The target is a peptidyl-prolyl cis-trans isomerase from a Gammaproteobacteria bacterium.

Target sequence: MDSAYVPGFREEAYAVNDLIARSSDVVVGPGTCIRLHFSILLVDGSEVDSTRGAEPAVFTFGDGSLLPGFENAIAGLREGESAQFEIAARDGFGDCKEVNIQELPIASFAAVGELEPGLVVSFGSPDGELPGVVKAVGKNKAIVDFNHPLAGRALIFDVTILNVRPV

Starting minibinder: QYEASYFSKDPDKALKKMTKEELIKLLKSMLKNKSWYFIGISIKIKKVADKGIESLSEEELIEIIKEIFEKYLEVYKLQ

Every structure and binding outcome here is a computed prediction, not a measurement.

We begin with the binder edits E3I, S35Y and S42V. E3 pairs its backbone with target G124, loop residue S35 rests on target P131, and helical S42 grazes target S65. This variant is predicted to bind more loosely than the start, which remains our working design. Y35 adds target L130 and the backbone pairing survives, so the contacts don't explain the drop.

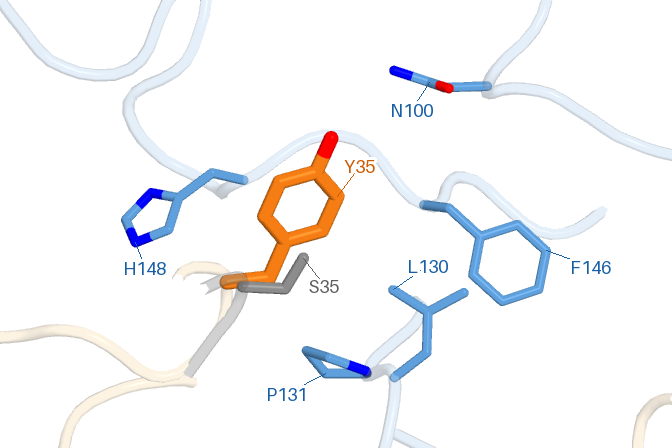
S35Y near target L130 and P131, with the old side chain gray, the new one orange and target residues blue. Each close-up shows one of several predicted models, with close polar atoms joined by dashes; the text counts only contacts that most of the models share.

Next come E3D, at that G124 pairing, and K46R, where a helix lysine hydrogen-bonds to the backbone of target D63. Once they are introduced, predicted binding is about the same. R46 adds a salt bridge to D63 and a hydrogen bond to target S65, while D3 loses the pairing. Gain and loss may cancel.

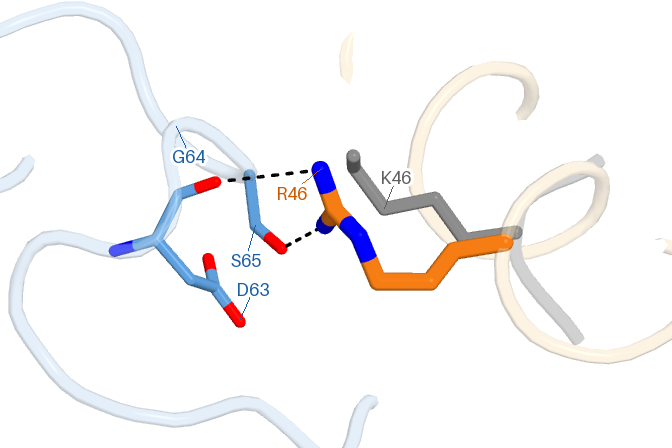
K46R beside target D63 and S65.

Now consider A4P, K34R and Y37F. Strand residue A4 pairs with target S108 and touches F109 and F123. K34 brushes target H148, and Y37 bonds to the target backbone at S65 and L67 while touching L67 and F93. Predicted affinity sinks below the working design's. R34 bonds to target G64, but proline, lacking an amide hydrogen, loses the S108 bond, and F37 keeps only a backbone bond to H148. The losses may add up.

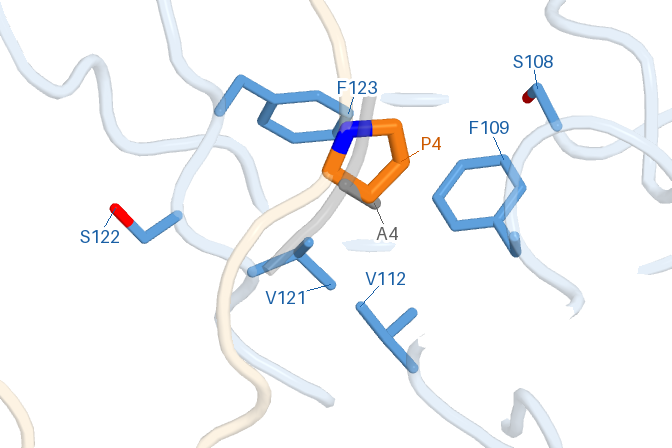
A4P near target S108, F109 and F123.

What about the same Y37F alongside Y6I, where the strand tyrosine lies against target V112 and L119? The binder is expected to hold about as firmly. I6 keeps V112, and F37 touches target L67, suggesting that neither tyrosine hydroxyl is essential.

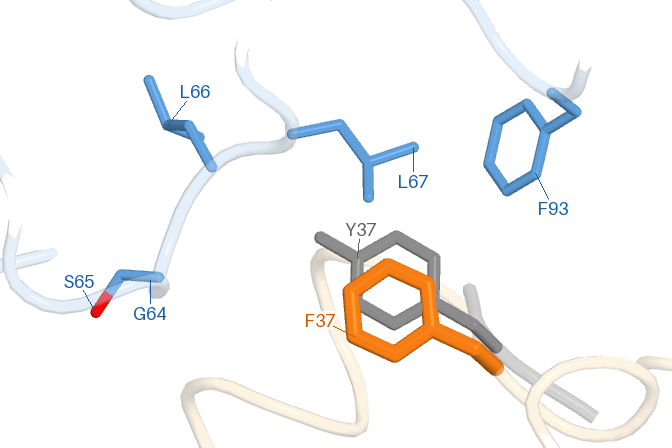
Y37F among target S65, L67 and F93.

Take E3T, at the G124 pairing, with Y72I, whose helix tyrosine covers target V120, P131 and P149. Following these edits, the binder is predicted to bind far less tightly. Both new residues keep their partners, though binder K32 and N33 lose contacts. Perhaps branched isoleucine cannot cover this nonpolar patch as a flat ring does.

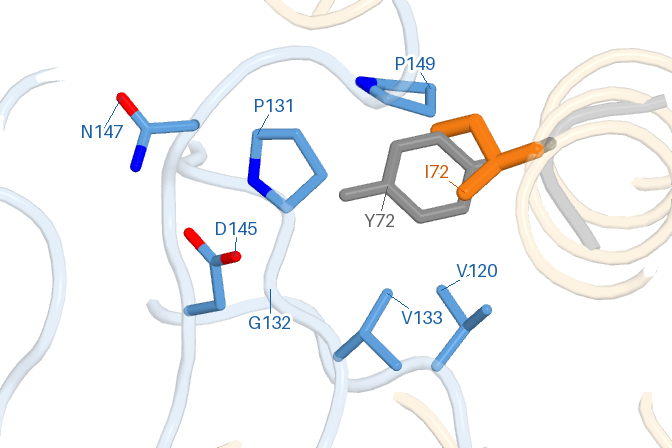
Y72I facing target V120, P131 and P149.

Y72W changes that same ring, and Y37E replaces the tyrosine lying on target L67 and F93. The model predicts impaired binding. W72 additionally reaches target G132 and V133, but E37 retains only its backbone bond to target H148. A carboxylate probably suits those greasy neighbours poorly, although tryptophan may share the blame.

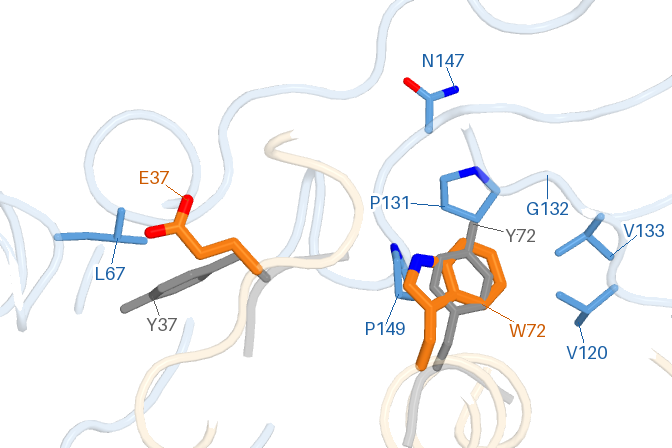
Y72W and Y37E with target L67, V120, P131 and P149.

Now L26Y and S35Y, where helical L26 leans on target E129 and S35 on target P131. Predicted binding is tighter, and this becomes the working design. Y26 keeps E129 and hydrogen-bonds to target S122, while Y35 spreads across target L130, P131 and H148. The longer reach and broader ring plausibly help, but we cannot divide the credit, and S35Y also appeared in a losing variant.

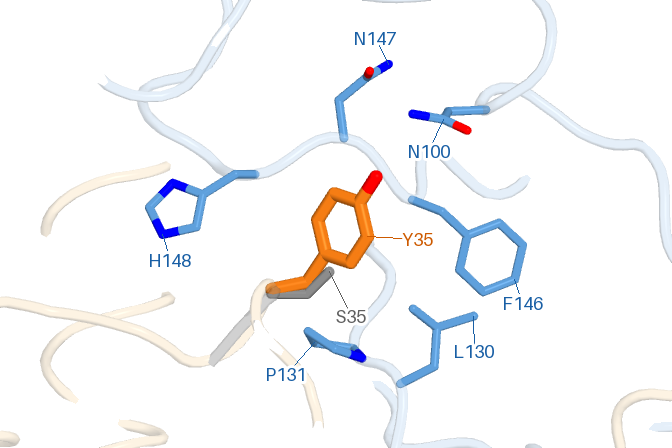
S35Y beside target L130, P131 and H148.

On this background come E3I, A4P and Y76L. E3 now only skims the target, A4 pairs with target S108, and helical Y76 touches target V133 and bonds to K135. Once edited, the binder is predicted to be weaker. I3 regains the G124 pairing and L76 reaches target P149, but the S108 and K135 bonds disappear, which may outweigh those gains.

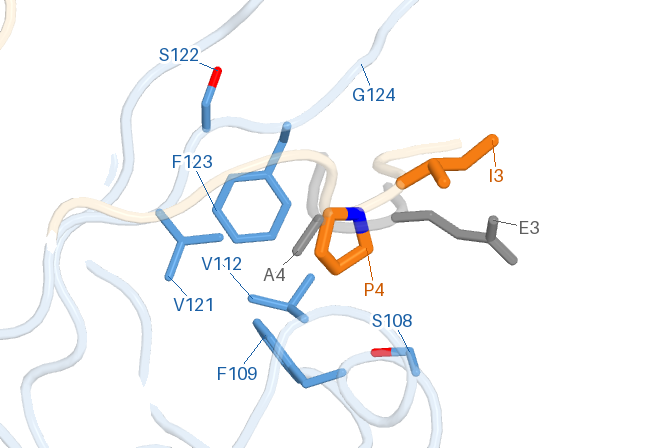
A4P and E3I near target S108, F109, F123 and G124.

S5T, Y6I and S8A lie along the binder's strand and following loop. S5 and Y6 pair with target S122, S5 also bonds to target E129, and S8 bonds to target V120. Computed affinity rises, and all three edits join the working design. The backbone pairings persist, T5 adds packing against E129, and binder F7 gains target G113 and L115. Threonine and isoleucine are beta-branched and favor strands, so they may steady this segment.

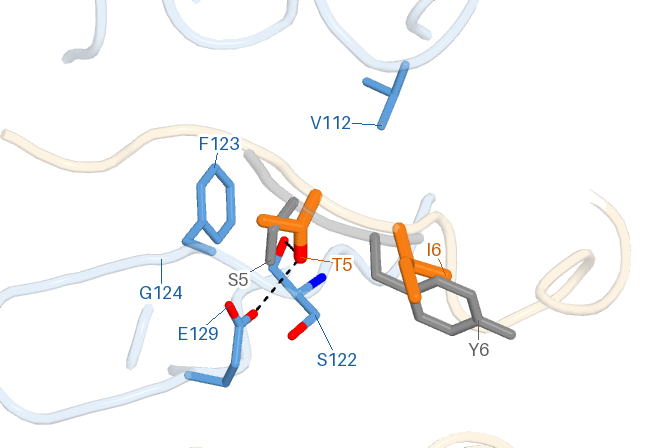
S5T and Y6I alongside target V112, S122 and E129.

Turn to I39Q and Y72H. Helical I39 sits among the target's F38, I40, F70 and F93, while Y72 now covers target V120, P131, V133 and P149. With these edits, the modelled grip is far weaker. Q39 gains hydrogen bonds to target D49 and L67 but loses I40 and F93, and H72 loses V133. Polar groups probably pay a price for shedding water at these hydrophobic sites.

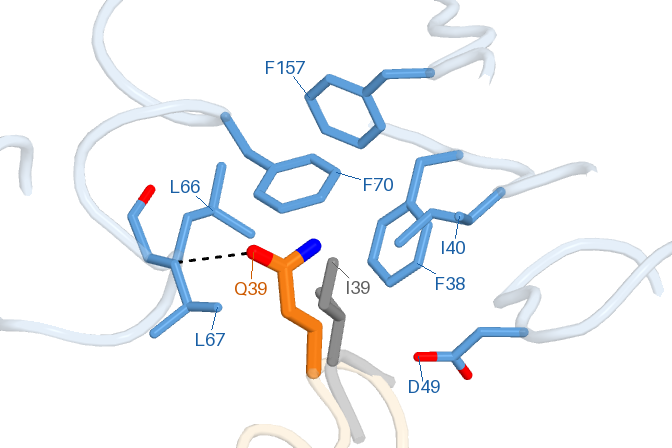
I39Q among target F38, I40, L66 and F70.

Suppose Y72H instead accompanies S29G, whose helix serine both bonds to and presses against target E129. The binder is expected to bind much less tightly. G29 keeps only the backbone pairing, and H72 again loses target V133. The shared histidine is suspect, though glycine may also loosen the helix.

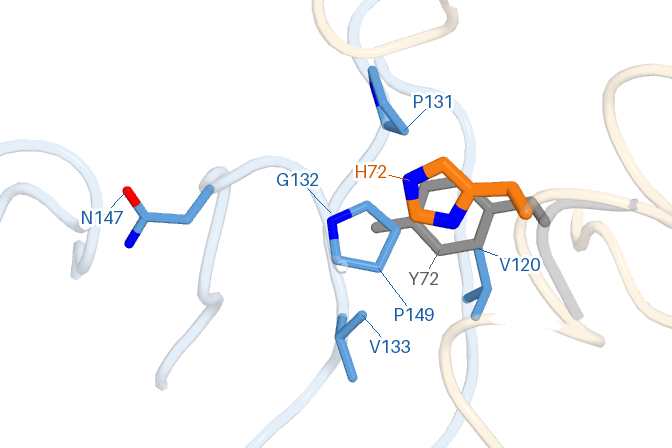
Y72H facing target V120, P131, V133 and P149.

Now combine I39Q and Y72H, at those hydrophobic sites, with A4P, whose alanine pairs with target S108 and touches F109, V112 and F123. The prediction is impaired binding. Q39 and H72 repeat their packing losses, the likely cause, and P4 loses V112 and the S108 bond. The contacts don't explain why the drop is milder with proline included.

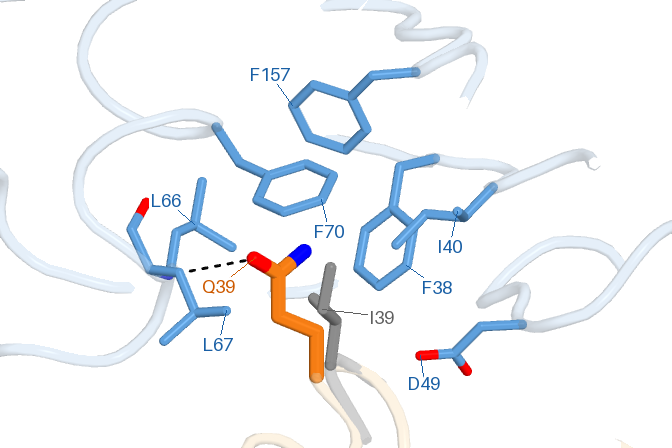
I39Q near target F38, D49, L67 and F70.

Next are G40N, K46R and Y72W. G40 bonds through its backbone to target D49, K46 touches target D63, and Y72 covers its nonpolar patch. Binding is predicted to be looser. Yet N40 adds target F38, S50 and T51, R46 forms its salt bridge, and W72 keeps the same partners. Binder V75 does lose target V48, so added bulk may shift the fit.

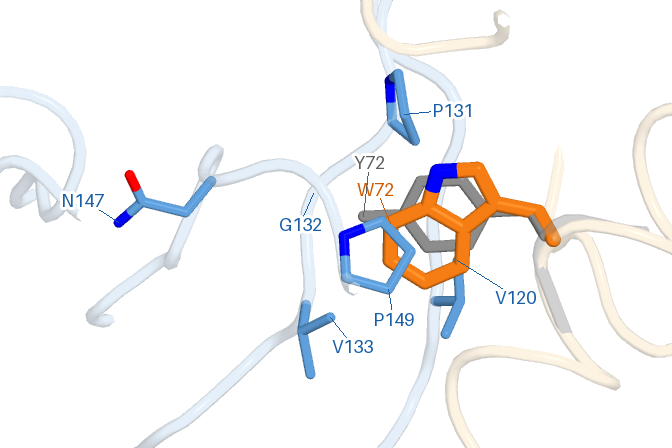
Y72W over target V120, P131, V133 and P149.

Consider A4T, Y26F and Y76L. A4 nestles against target F109, V112 and F123, Y26 bonds to target S122 and E129, and Y76 touches target V120 and V133. Once these are introduced, predicted binding becomes far weaker. T4 adds target V121 but loses backbone pairing with S108, F26 loses both hydrogen bonds, and L76 trades V120 for target P149. The missing hydroxyl at 26 and a disturbed strand could both contribute.

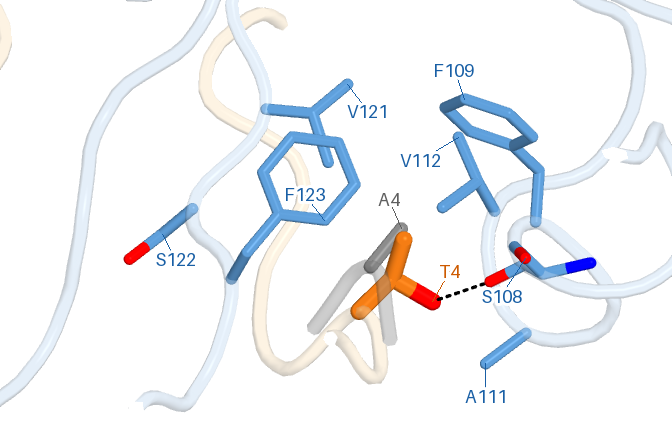
A4T among target S108, F109, V121 and F123.

A4L changes that same alanine, and G40Q the glycine bonded to target D49. Predicted affinity falls far below the working design's. Q40 keeps its bond, but L4 loses target V112 and the S108 pairing, and binder Y2 and T5 lose hydrogen bonds too. Leucine may be too large for the strand to seat properly.

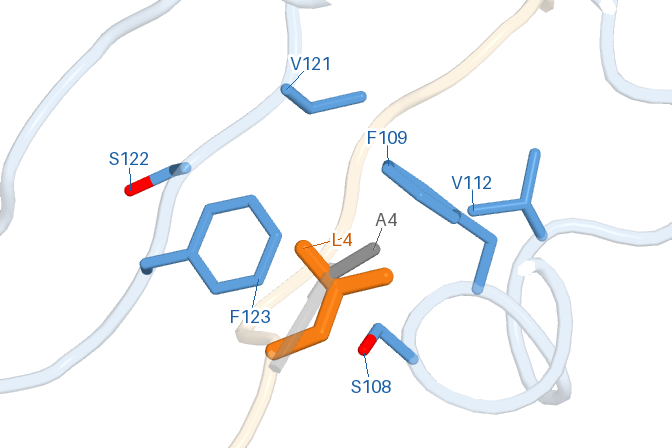
A4L beside target S108, F109, V112 and F123.

What of A8V and L78M? A8 pairs with and touches target V120, while helical L78 rests on target V48. With these edits, the binder is predicted to hold less firmly. V8 keeps its contacts and M78 adds target L42 and E47. Binder Y26 loses its bond to target E129, but the edited sites offer no clear explanation.

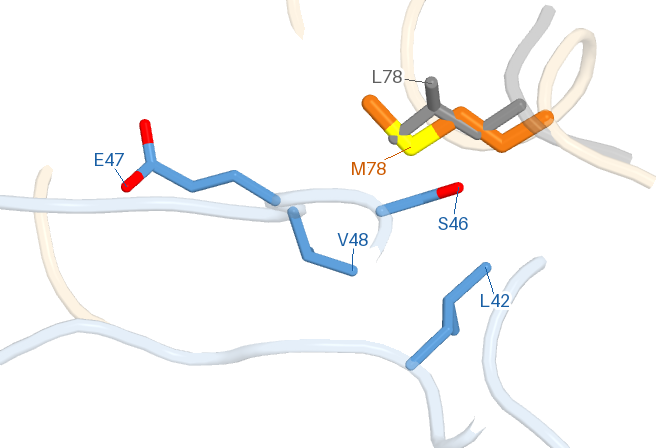
L78M near target L42, E47 and V48.

Take E3I and A4P by themselves, at the residues pairing with target G124 and S108. The binder is expected to bind about as tightly, so the working design stays. I3 keeps its pairing, while P4 loses its own but still touches target S108, F109 and F123. This casts suspicion on Y76L in the earlier variant containing both edits, although the background differed.

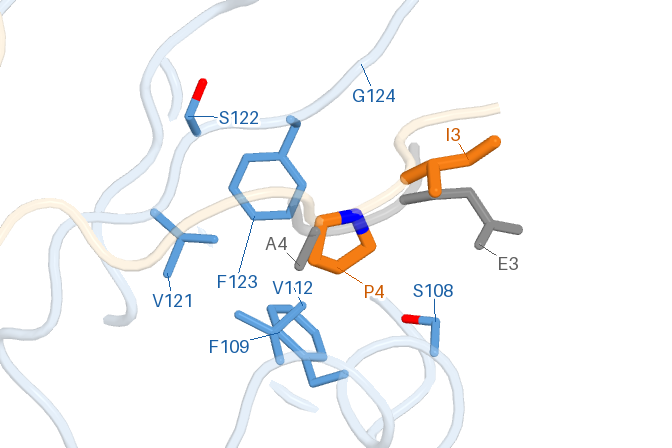
A4P and E3I beside target S108, F109, F123 and G124.

The best design therefore carries S5T, Y6I, S8A, L26Y and S35Y, and is predicted to bind far better than the start.

Final sequence: QYEATIFAKDPDKALKKMTKEELIKYLKSMLKNKYWYFIGISIKIKKVADKGIESLSEEELIEIIKEIFEKYLEVYKLQ

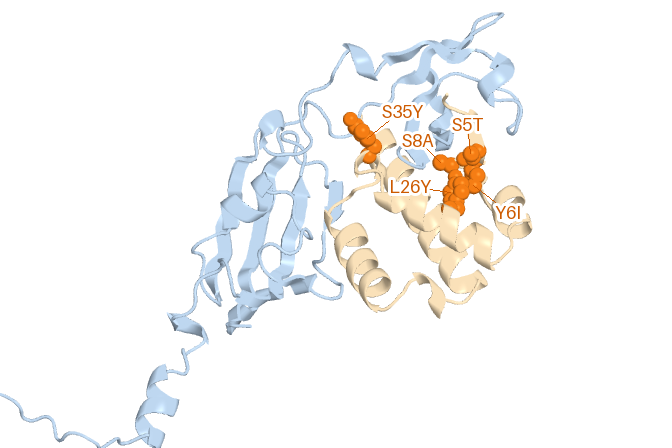
The final complex, with the target pale blue, the binder pale orange and side chains that differ from the start as orange spheres.

So what does this target want? Because edits came in groups, lessons about single positions are inferences. The predictions favor a binder strand paired with target V120, S122 and G124, with compact alanines at binder positions 4 and 8 and beta-branched residues at 5 and 6. They favor tyrosine at 26, bonding to target S122 and E129, together with tyrosine at 35, covering target L130, P131 and H148. They also favor keeping an aromatic ring at 37, hydrophobic isoleucine at 39 among the target's phenylalanines, and tyrosines at 72 and 76 over target V120 and V133.

They argue against bulk at binder positions 4 and 40, a charge at 37, a polar residue at 39, and replacing Y72, since every variant that does so fares worse. Extra contacts, even a salt bridge, do not by themselves ensure tighter predicted binding.